# Shaping a minibinder against RecX

The starting design is a 92-residue minibinder that lays two helices against a mostly helical surface of its target, the regulatory protein RecX from Gordonibacter.

Target sequence, possibly a single domain: QRGRGLLAREQASAALRARLAREGFAPEAADAAVDRALSCGLVDDARYAEVLVRSRLSQGRGAQGIAAELDALGIDASVVPGWPEEFAVDHESEVERALALLDRKPPRAKNRRDAAFRCLVQKGFGASVASTAARVWSEGEERQC

Starting binder: MRRLSREERDRILERFDERRHRRQQEGRREMFELFREAERDRRESGGGESSREERERRAERFLADLDRIIQRFQAEYQALREELVRELEDAR

The two are predicted to dock like this:
């Protein structure tokens, strides 16, 4: 079952450090290994961040959640060239992406607007985007009812 | 005396970038495999309380193996750069 298509070819330096700690390496040895990998370019946090951003956006995720993922790894999203202006993460673009996600995976609940809002927040959209998209989506789906 | 056209130079640079990228991917793959081997070796050592000396020896072997991977990658990268420089200088 172990396919090669989803094995990561990029690693964040913080994730590499955490992995070495789990393997029982002393902190000094883990730091030395990470520093060596960084200095030779086998690990590159800016490249990792760019791959993550593009992957999450292609999955329909919200920019707020993406930035939070990077922050948890100690990576400032600004290291990605052109972030945020070149990634279509302005409010209108985010609402469009959120609507597309809801159309693709409509929540099944009595209160459609509330369920859509919670779904979008879970997918990393900020509250303003999630509120707008949930309202637009739920109102657009009332054609038959 | 003849100088490379812009198009010829761009092709040489593109080929260099492709080879560099492939070498980087190979180096990352080797490093990832080393990490998996280290995890497997630790589990097969019993998983219980290893002595301080055993942990230090495993760390030393791991770092030595990582150094070997890095040195090979750096030597290969230097060879690629030298080849690139020669191709750009050989304005046939």
């Amino acid at each position: 079952q172990r396919g090669r298509g989803l094995l990561a070819r990029e690693q964040a330096s913080a994730a590499l450090r955490a992995r070495l700690a789990r393997e029982g390496f002393a902190p000094e040895a883990a730091d030395a290994a990470v520093d060596r990998a960084l200095s030779c370019g086998l690990v590159d946090d800016a490249r990792y961040a760019e791959v993550l951003v593009r992957s999450r956006l292609s999955q329909g995720r919200g920019a707020q959640g993406i930035a939070a993922e990077l922050d948890a790894l100690g990576i400032d999203a600004s290291v990605v060239p052109g972030w945020p202006e070149e990634f279509a993460v302005d409010h209108e673009s985010e609402v469009e992406r959120a609507l597309a996600l809801l159309d693709r995976k409509p929540p099944r609940a009595k209160n459609r607007r509330d369920a859509a809002f919670r779904c979008l927040v879970q997918k990393g959209f900020g509250a303003s985007v999630a509120s707008t998209a949930a309202r637009v989506w739920s109102e657009g789906e009332e054609r038959q009812c | 005396m003849r100088r490379l056209s812009r198009e010829e130079r761009d092709r040489i640079l593109e080929r260099f970038d492709e080879r560099r990228h492939r070498r980087q991917q190979e180096g990352r793959r080797e490093m990832f495999e080393l990490f998996r081997e280290a995890e497997r070796d630790r589990r097969e050592s019993g998983g219980g309380e290893s002595s301080r000396e055993e942990r230090e020896r495993r760390a030393e072997r791991f770092l030595a193996d990582l150094d070997r991977i890095i040195q090979r990658f750096q030597a290969e990268y230097q060879a690629l750069r030298e080849e690139l420089v020669r191709e750009l200088e050989d304005a046939r």

Binder helix 1 runs past target Leu42, Leu16 and Arg19, while helix 2 covers target Leu20, Phe25, Ala33 and Cys40. Salt bridges join binder Arg28, Glu39 and Asp67 to target Glu10, Arg19 and Arg36, respectively. Every replacement below is in the binder.

All structures and outcomes here are computed predictions, untested by experiment.

## 1. I70F

Binder Ile70 rests against target Arg36 and Cys40. What does I70F do to affinity?

It lowers predicted affinity, and no reliable bound arrangement emerges. The aromatic ring may be too bulky for this spot.

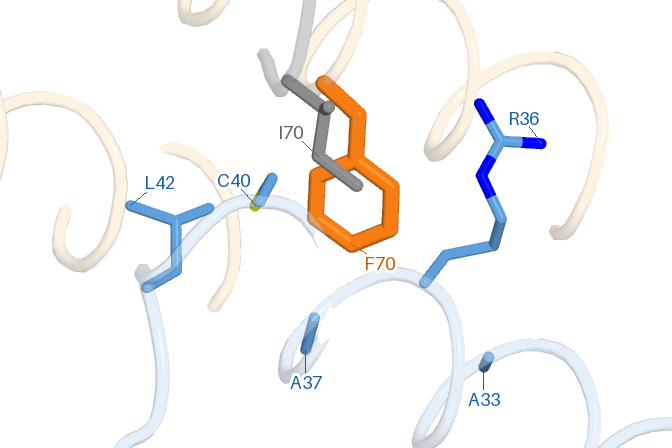
I70F near target Arg36, Cys40 and Leu42, with the old side chain gray, the new one orange and target residues blue. Throughout, dashed lines are the polar contacts of just the one model drawn; only those that persist from model to model count as bonds in the text.

## 2. R28I and R42D

Binder Arg28 forms a salt bridge with target Glu10, touches Leu42 and lies near the like-charged Arg47. Binder Arg42 meets target Glu23. Does R28I with R42D outperform the starting design?

No, it is predicted to underperform, and its placement is uncertain. Aspartate could repel target Glu23, though either replacement may be responsible.

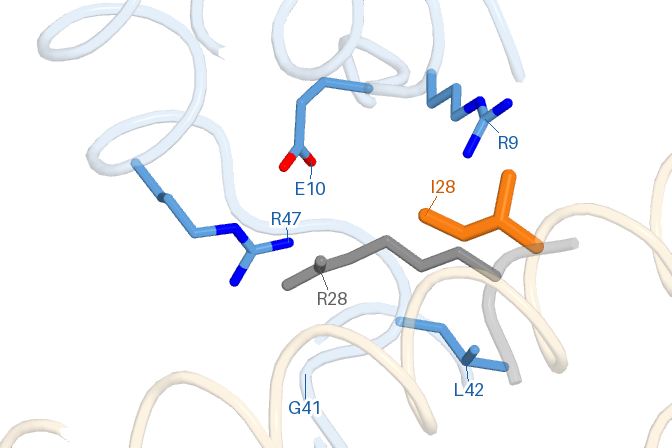
R28I near target Glu10, Leu42 and Arg47.

## 3. L66K

Binder Leu66 sits on target Ala33. What happens to binding with L66K?

It is expected to fall, and the binder has no clear position. Burying a charge against alanine's methyl group is probably costly.

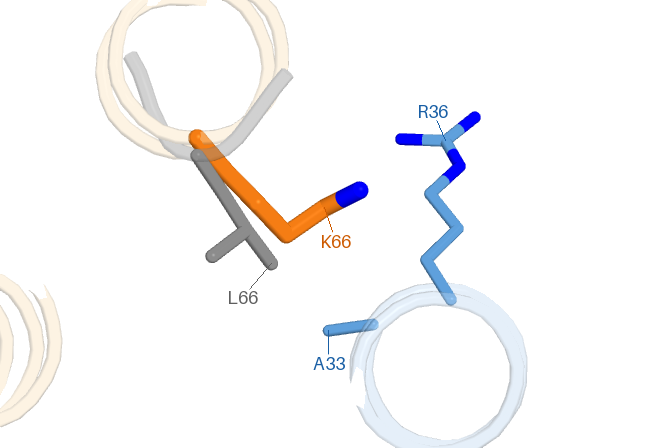
L66K, overlaid on the earlier design's pose, near target Ala33 and Arg36.

## 4. L66I

L66I keeps a hydrophobic side chain where leucine meets target Ala33. True or false: it would outperform the starting design?

False: predicted binding weakens, with no dependable pose. Isoleucine branches closer to the backbone, so shape seems to matter here as well as greasiness.

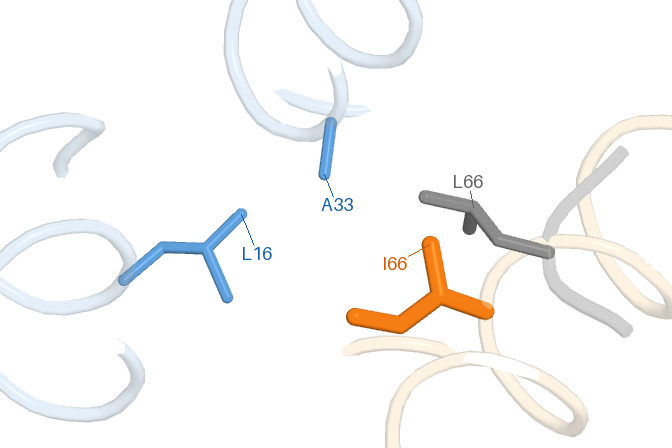
L66I near target Leu16 and Ala33.

## 5. R28M and F73V

Binder Arg28 pairs with target Glu10, while binder Phe73 covers target Cys40 and Leu42. What do R28M and F73V do to affinity?

They leave predicted affinity about level, so the starting design stays. Met28 lies against target Glu10, Gln11 and Leu42, and binder Val73 reaches only target Cys40. New packing may offset the lost salt bridge and ring.

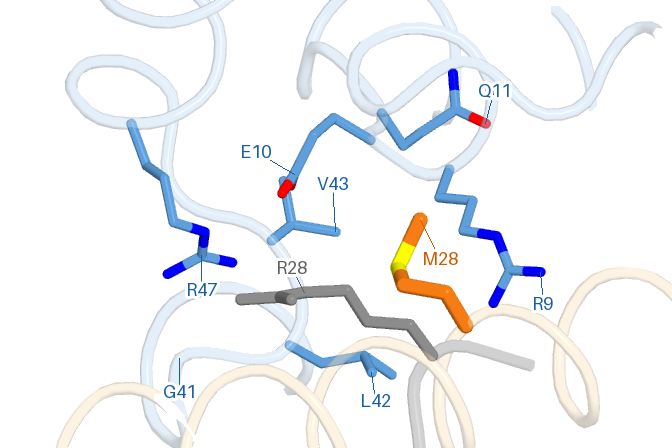
R28M near target Glu10, Gln11 and Leu42.

## 6. E39D

Binder Glu39 makes a salt bridge to target Arg19. Does E39D, which keeps the charge, bind better than the starting design?

No, it does worse in the prediction, and its docking is unresolved. Aspartate is one carbon shorter, which suggests that reach matters.

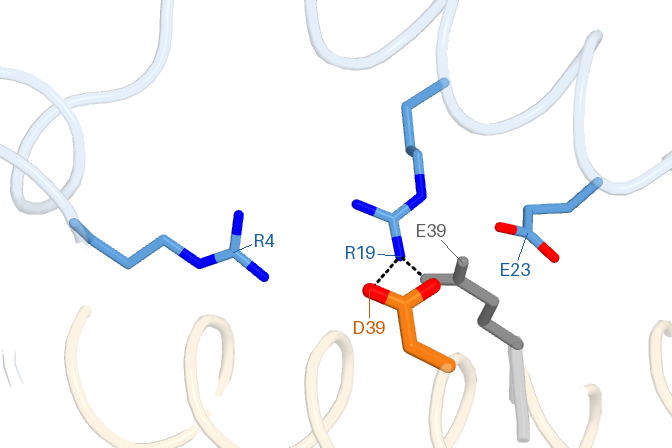
E39D near target Arg19 and Glu23.

## 7. D67S

Binder Asp67 pairs with target Arg36. What happens to binding with D67S?

Modelled binding drops, with no trustworthy complex to inspect. The likely cost is the salt bridge, which neutral serine cannot make.

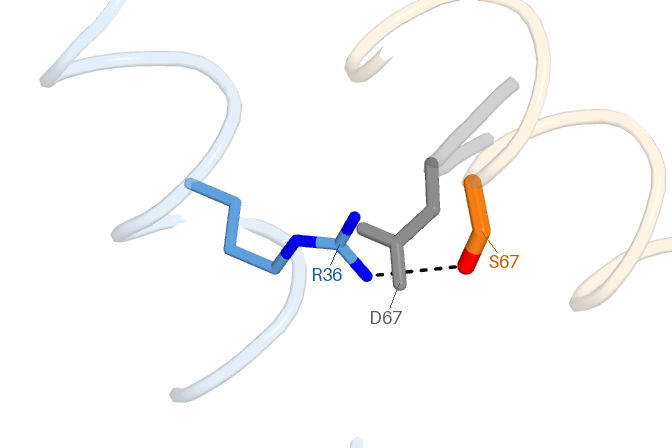
D67S near target Arg36.

## 8. L63I and D67P

Binder Leu63 grazes target Ala29, Ala33 and Arg36, the last being the partner of binder Asp67. True or false: L63I with D67P would beat the starting design?

False: the pair is predicted to bind less well and cannot be placed reliably. Proline removes the charge and may distort helix 2, though its effect is not separated from that of L63I.

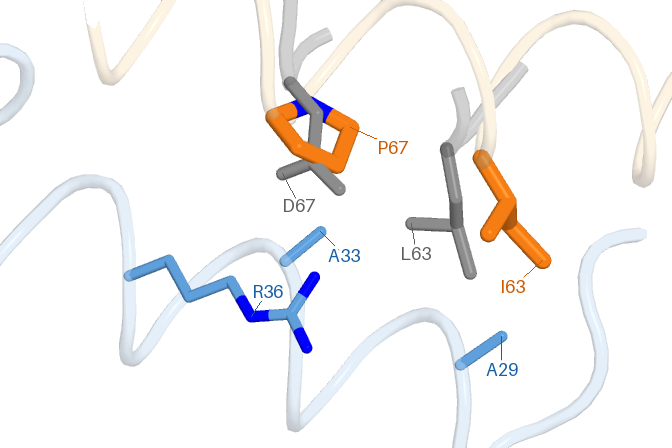
L63I and D67P near target Ala29, Ala33 and Arg36.

## 9. R36K and R58S

The binder's own Arg36 brushes target Arg19, and binder Arg58 just reaches target Phe25. How do R36K and R58S affect affinity?

They reduce computed affinity and leave the pose in doubt. Such faint contacts do not explain the loss.

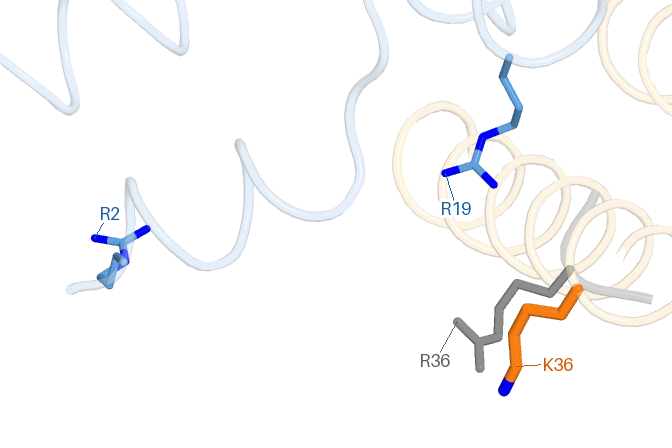
Binder R36K near target Arg2 and Arg19.

## 10. R36A

This round changes only binder Arg36, which skims target Arg19. Does R36A outperform the starting design?

No, predicted binding is weaker, without a well-defined complex. The arginine might support the binder's own structure, but its target contacts offer no clear reason.

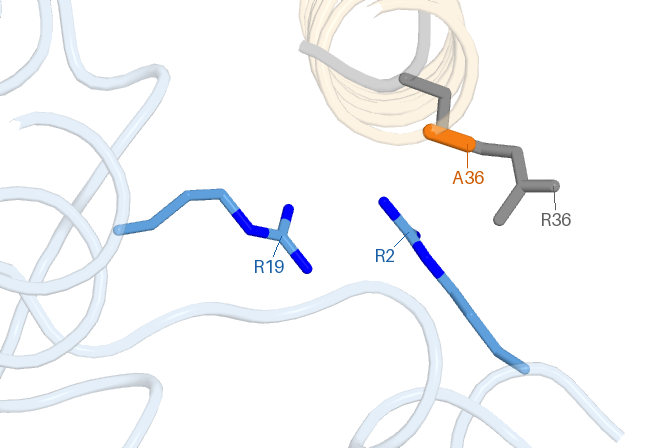
Binder R36A near target Arg2 and Arg19.

## 11. F35L

Binder Phe35 presses against target Leu16 and Arg19. What happens to binding with F35L?

Predicted binding rises sharply, making this the best design so far. Leu35 keeps those contacts and adds target Leu20. Binder Arg28 gains a hydrogen bond to the backbone of target Arg9, and binder Met31 and Phe32 pick up target Gln11, although Met31 leaves target Leu42. The smaller side chain probably lets helix 1 settle more snugly.

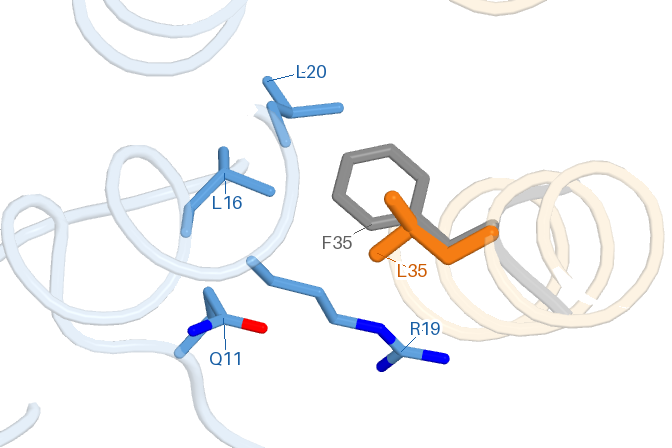
F35L near target Leu16, Arg19 and Leu20.

## 12. I70A and F73I

With F35L in place, binder Ile70 touches target Arg36 and Cys40, and binder Phe73 also meets Cys40. True or false: adding I70A and F73I would improve binding?

True, in the prediction, and both carry forward. Ala70 keeps target Cys40, while binder Ile73 takes up target Leu42. Binder Met31 regains Leu42, and binder Phe32 and Phe62 gain target Glu10 and Ala33, respectively, though binder Arg28 loses a hydrogen bond to the Leu42 backbone. Less bulk may allow a closer fit, but neither replacement can be credited alone.

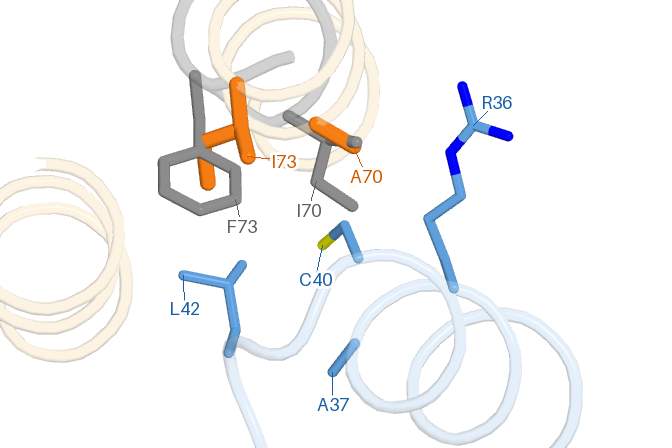
I70A and F73I near target Arg36, Cys40 and Leu42.

## 13. D67L

Binder Asp67 still holds its salt bridge to target Arg36. What does D67L do to affinity?

It greatly reduces predicted affinity. Leu67 lies against that arginine, but nonpolar contact apparently cannot stand in for the charge pair.

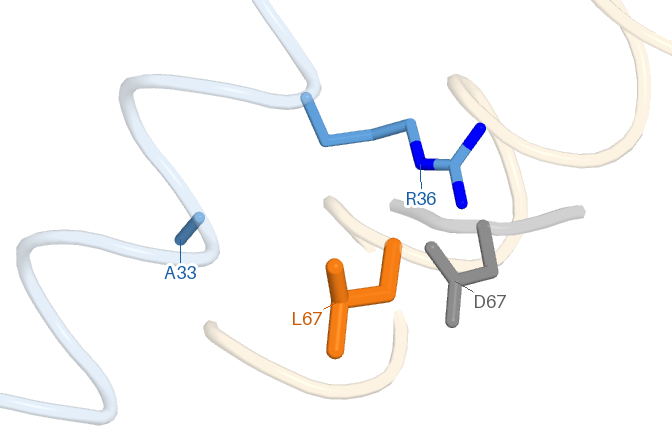
D67L near target Ala33 and Arg36.

## 14. M31A and L66M

Binder Met31 contacts target Gln11, Leu42 and Val43, and binder Leu66 contacts target Ala33 and Arg36. Does M31A with L66M outperform the best design so far?

No, modelled binding is far weaker. Ala31 only grazes target Leu42, and binder Met66 makes just glancing contacts. Binder Phe32 loses target Glu10 and Gln11, and binder Arg55 loses target Gly24. Binder Gln74 gains target Cys40 and a hydrogen bond to the backbone of target Ser39, but looser packing at either edited site, or both, probably outweighs that.

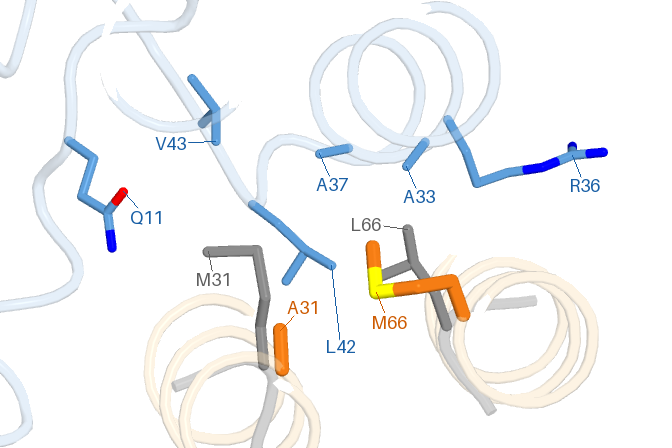
M31A and L66M near target Gln11, Ala33, Arg36 and Leu42.

## 15. L35K and A59R

Binder Leu35 nestles against target Leu16 and Arg19, with a backbone hydrogen bond to the latter. Binder Ala59 sits on target Phe25. What happens to binding with L35K and A59R?

It is predicted to fall steeply, and no credible pose remains. Both replacements bring long, charged side chains to hydrophobic contacts, so either could be disruptive.

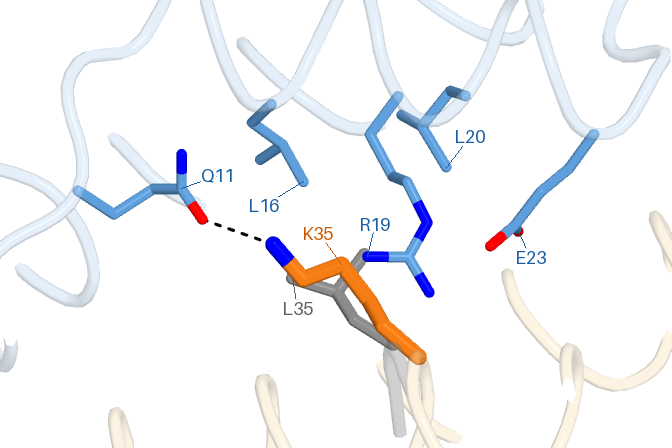
L35K near target Leu16, Arg19 and Leu20.

## 16. E39Q and A59P

Binder Glu39 pairs with target Arg19 but also touches the target's like-charged Glu23. Binder Ala59 meets target Phe25. True or false: E39Q with A59P would beat the best design so far?

False: the two roughly tie in predicted binding, and the pair is not kept. Gln39 retains target Glu23 without the bridge to Arg19, and binder Pro59 touches target Phe25 and Ala29. Binder Arg42 loses its salt bridge to Glu23, and binder Arg55 leaves target Gly24. Reduced repulsion and added packing may balance these losses.

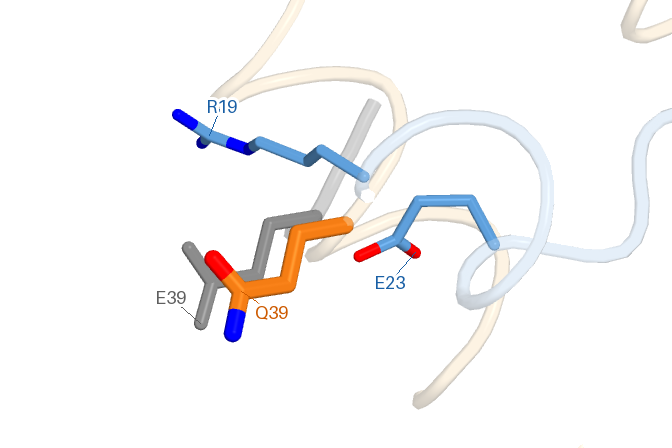
E39Q near target Arg19 and Glu23.

## 17. H21S

Binder His21, in helix 1, has no lasting contact with the target. What does H21S do to affinity?

It raises predicted affinity and joins the best design so far. Ser21 makes no steady contact either, and binder Phe32 loses target Glu10, so the contacts leave this gain unexplained.

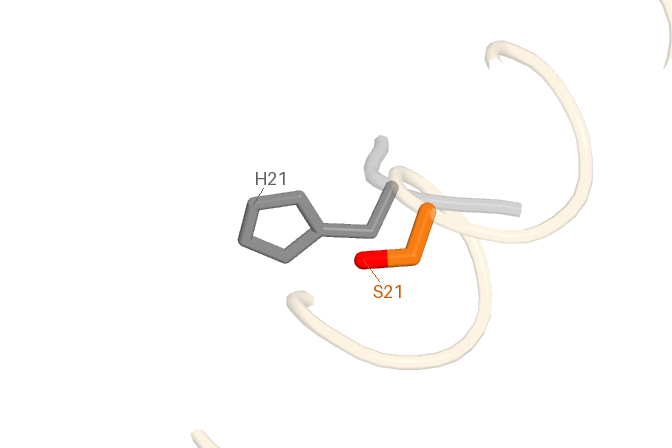
H21S, with no target residue close enough to be drawn.

## 18. F62R

Binder Phe62 lies among target Leu20, Phe25 and Ala33. Does F62R outperform the best design so far?

No, it is predicted to do far worse, with no secure placement. Arginine's charged tip is probably a poor substitute for a ring in this nonpolar patch.

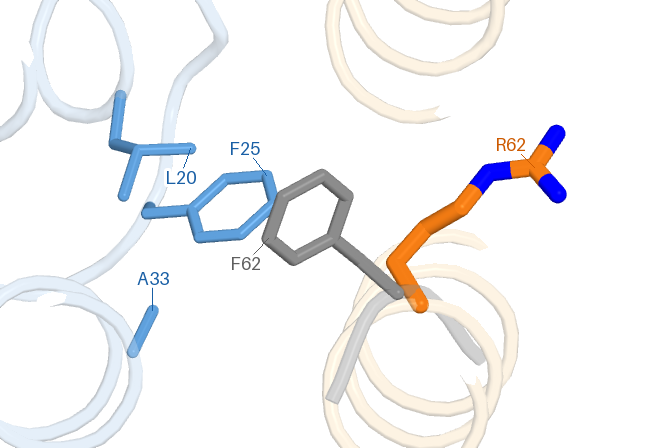
F62R, overlaid on the earlier design's pose, near target Leu20, Phe25 and Ala33.

## 19. G27A

Binder Gly27, in helix 1, lightly brushes target Leu42. What happens to binding with G27A?

It is expected to stay about the same, and the replacement is not kept. Ala27 likewise only skims Leu42, while binder Ile69 and Ile73 lose their hold on it. Alanine's preference for helices may offset that loss.

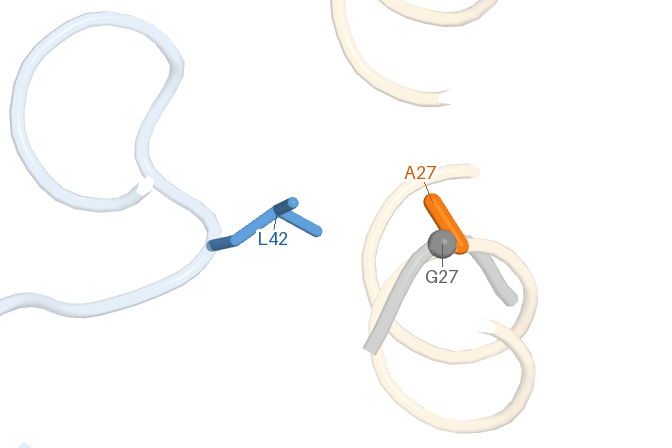
G27A near target Leu42.

## What RecX wants from a binder

The best design overall comes from round 17 and carries H21S, F35L, I70A and F73I. It is predicted to bind far better than the start, with a confidently modelled interface.

Final binder: MRRLSREERDRILERFDERRSRRQQEGRREMFELLREAERDRRESGGGESSREERERRAERFLADLDRIAQRIQAEYQALREELVRELEDAR

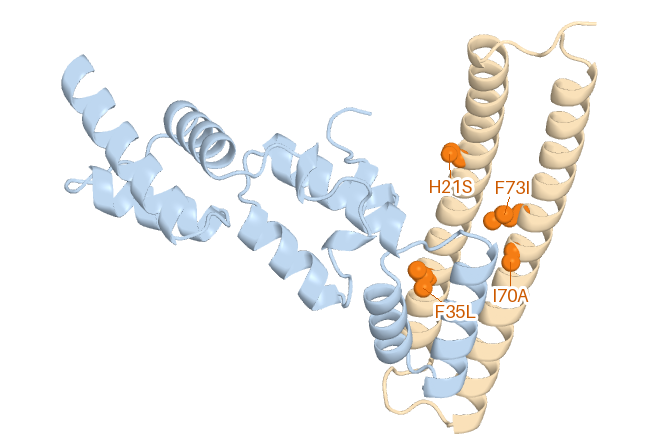
The final complex, with the target pale blue, the binder pale orange and side chains that differ from the start as orange spheres.

The predictions favor a hydrophobic core of carefully sized side chains. Binder Leu35 suits target Leu16 and Arg19, binder Phe62 covers target Leu20, Phe25 and Ala33, and binder Leu66 meets target Ala33 and Arg36. Near target Cys40 and Leu42, they favor the trimmer binder pair Ala70 and Ile73, with binder Met31 reaching Leu42 from the other helix.

Around that core, they favor aspartate at binder position 67, paired with target Arg36. Binder Arg28 and Arg42 form salt bridges to target Glu10 and Glu23, although variants lacking either bridge can tie. At binder position 39, length may matter more than charge. Binder Ser21 and Arg36 are preferred for reasons the contacts do not reveal.

The predictions argue against charges in the core, a bulky ring at binder position 35 or 70, isoleucine at 66, shortening Glu39 to aspartate and giving up the acid at 67.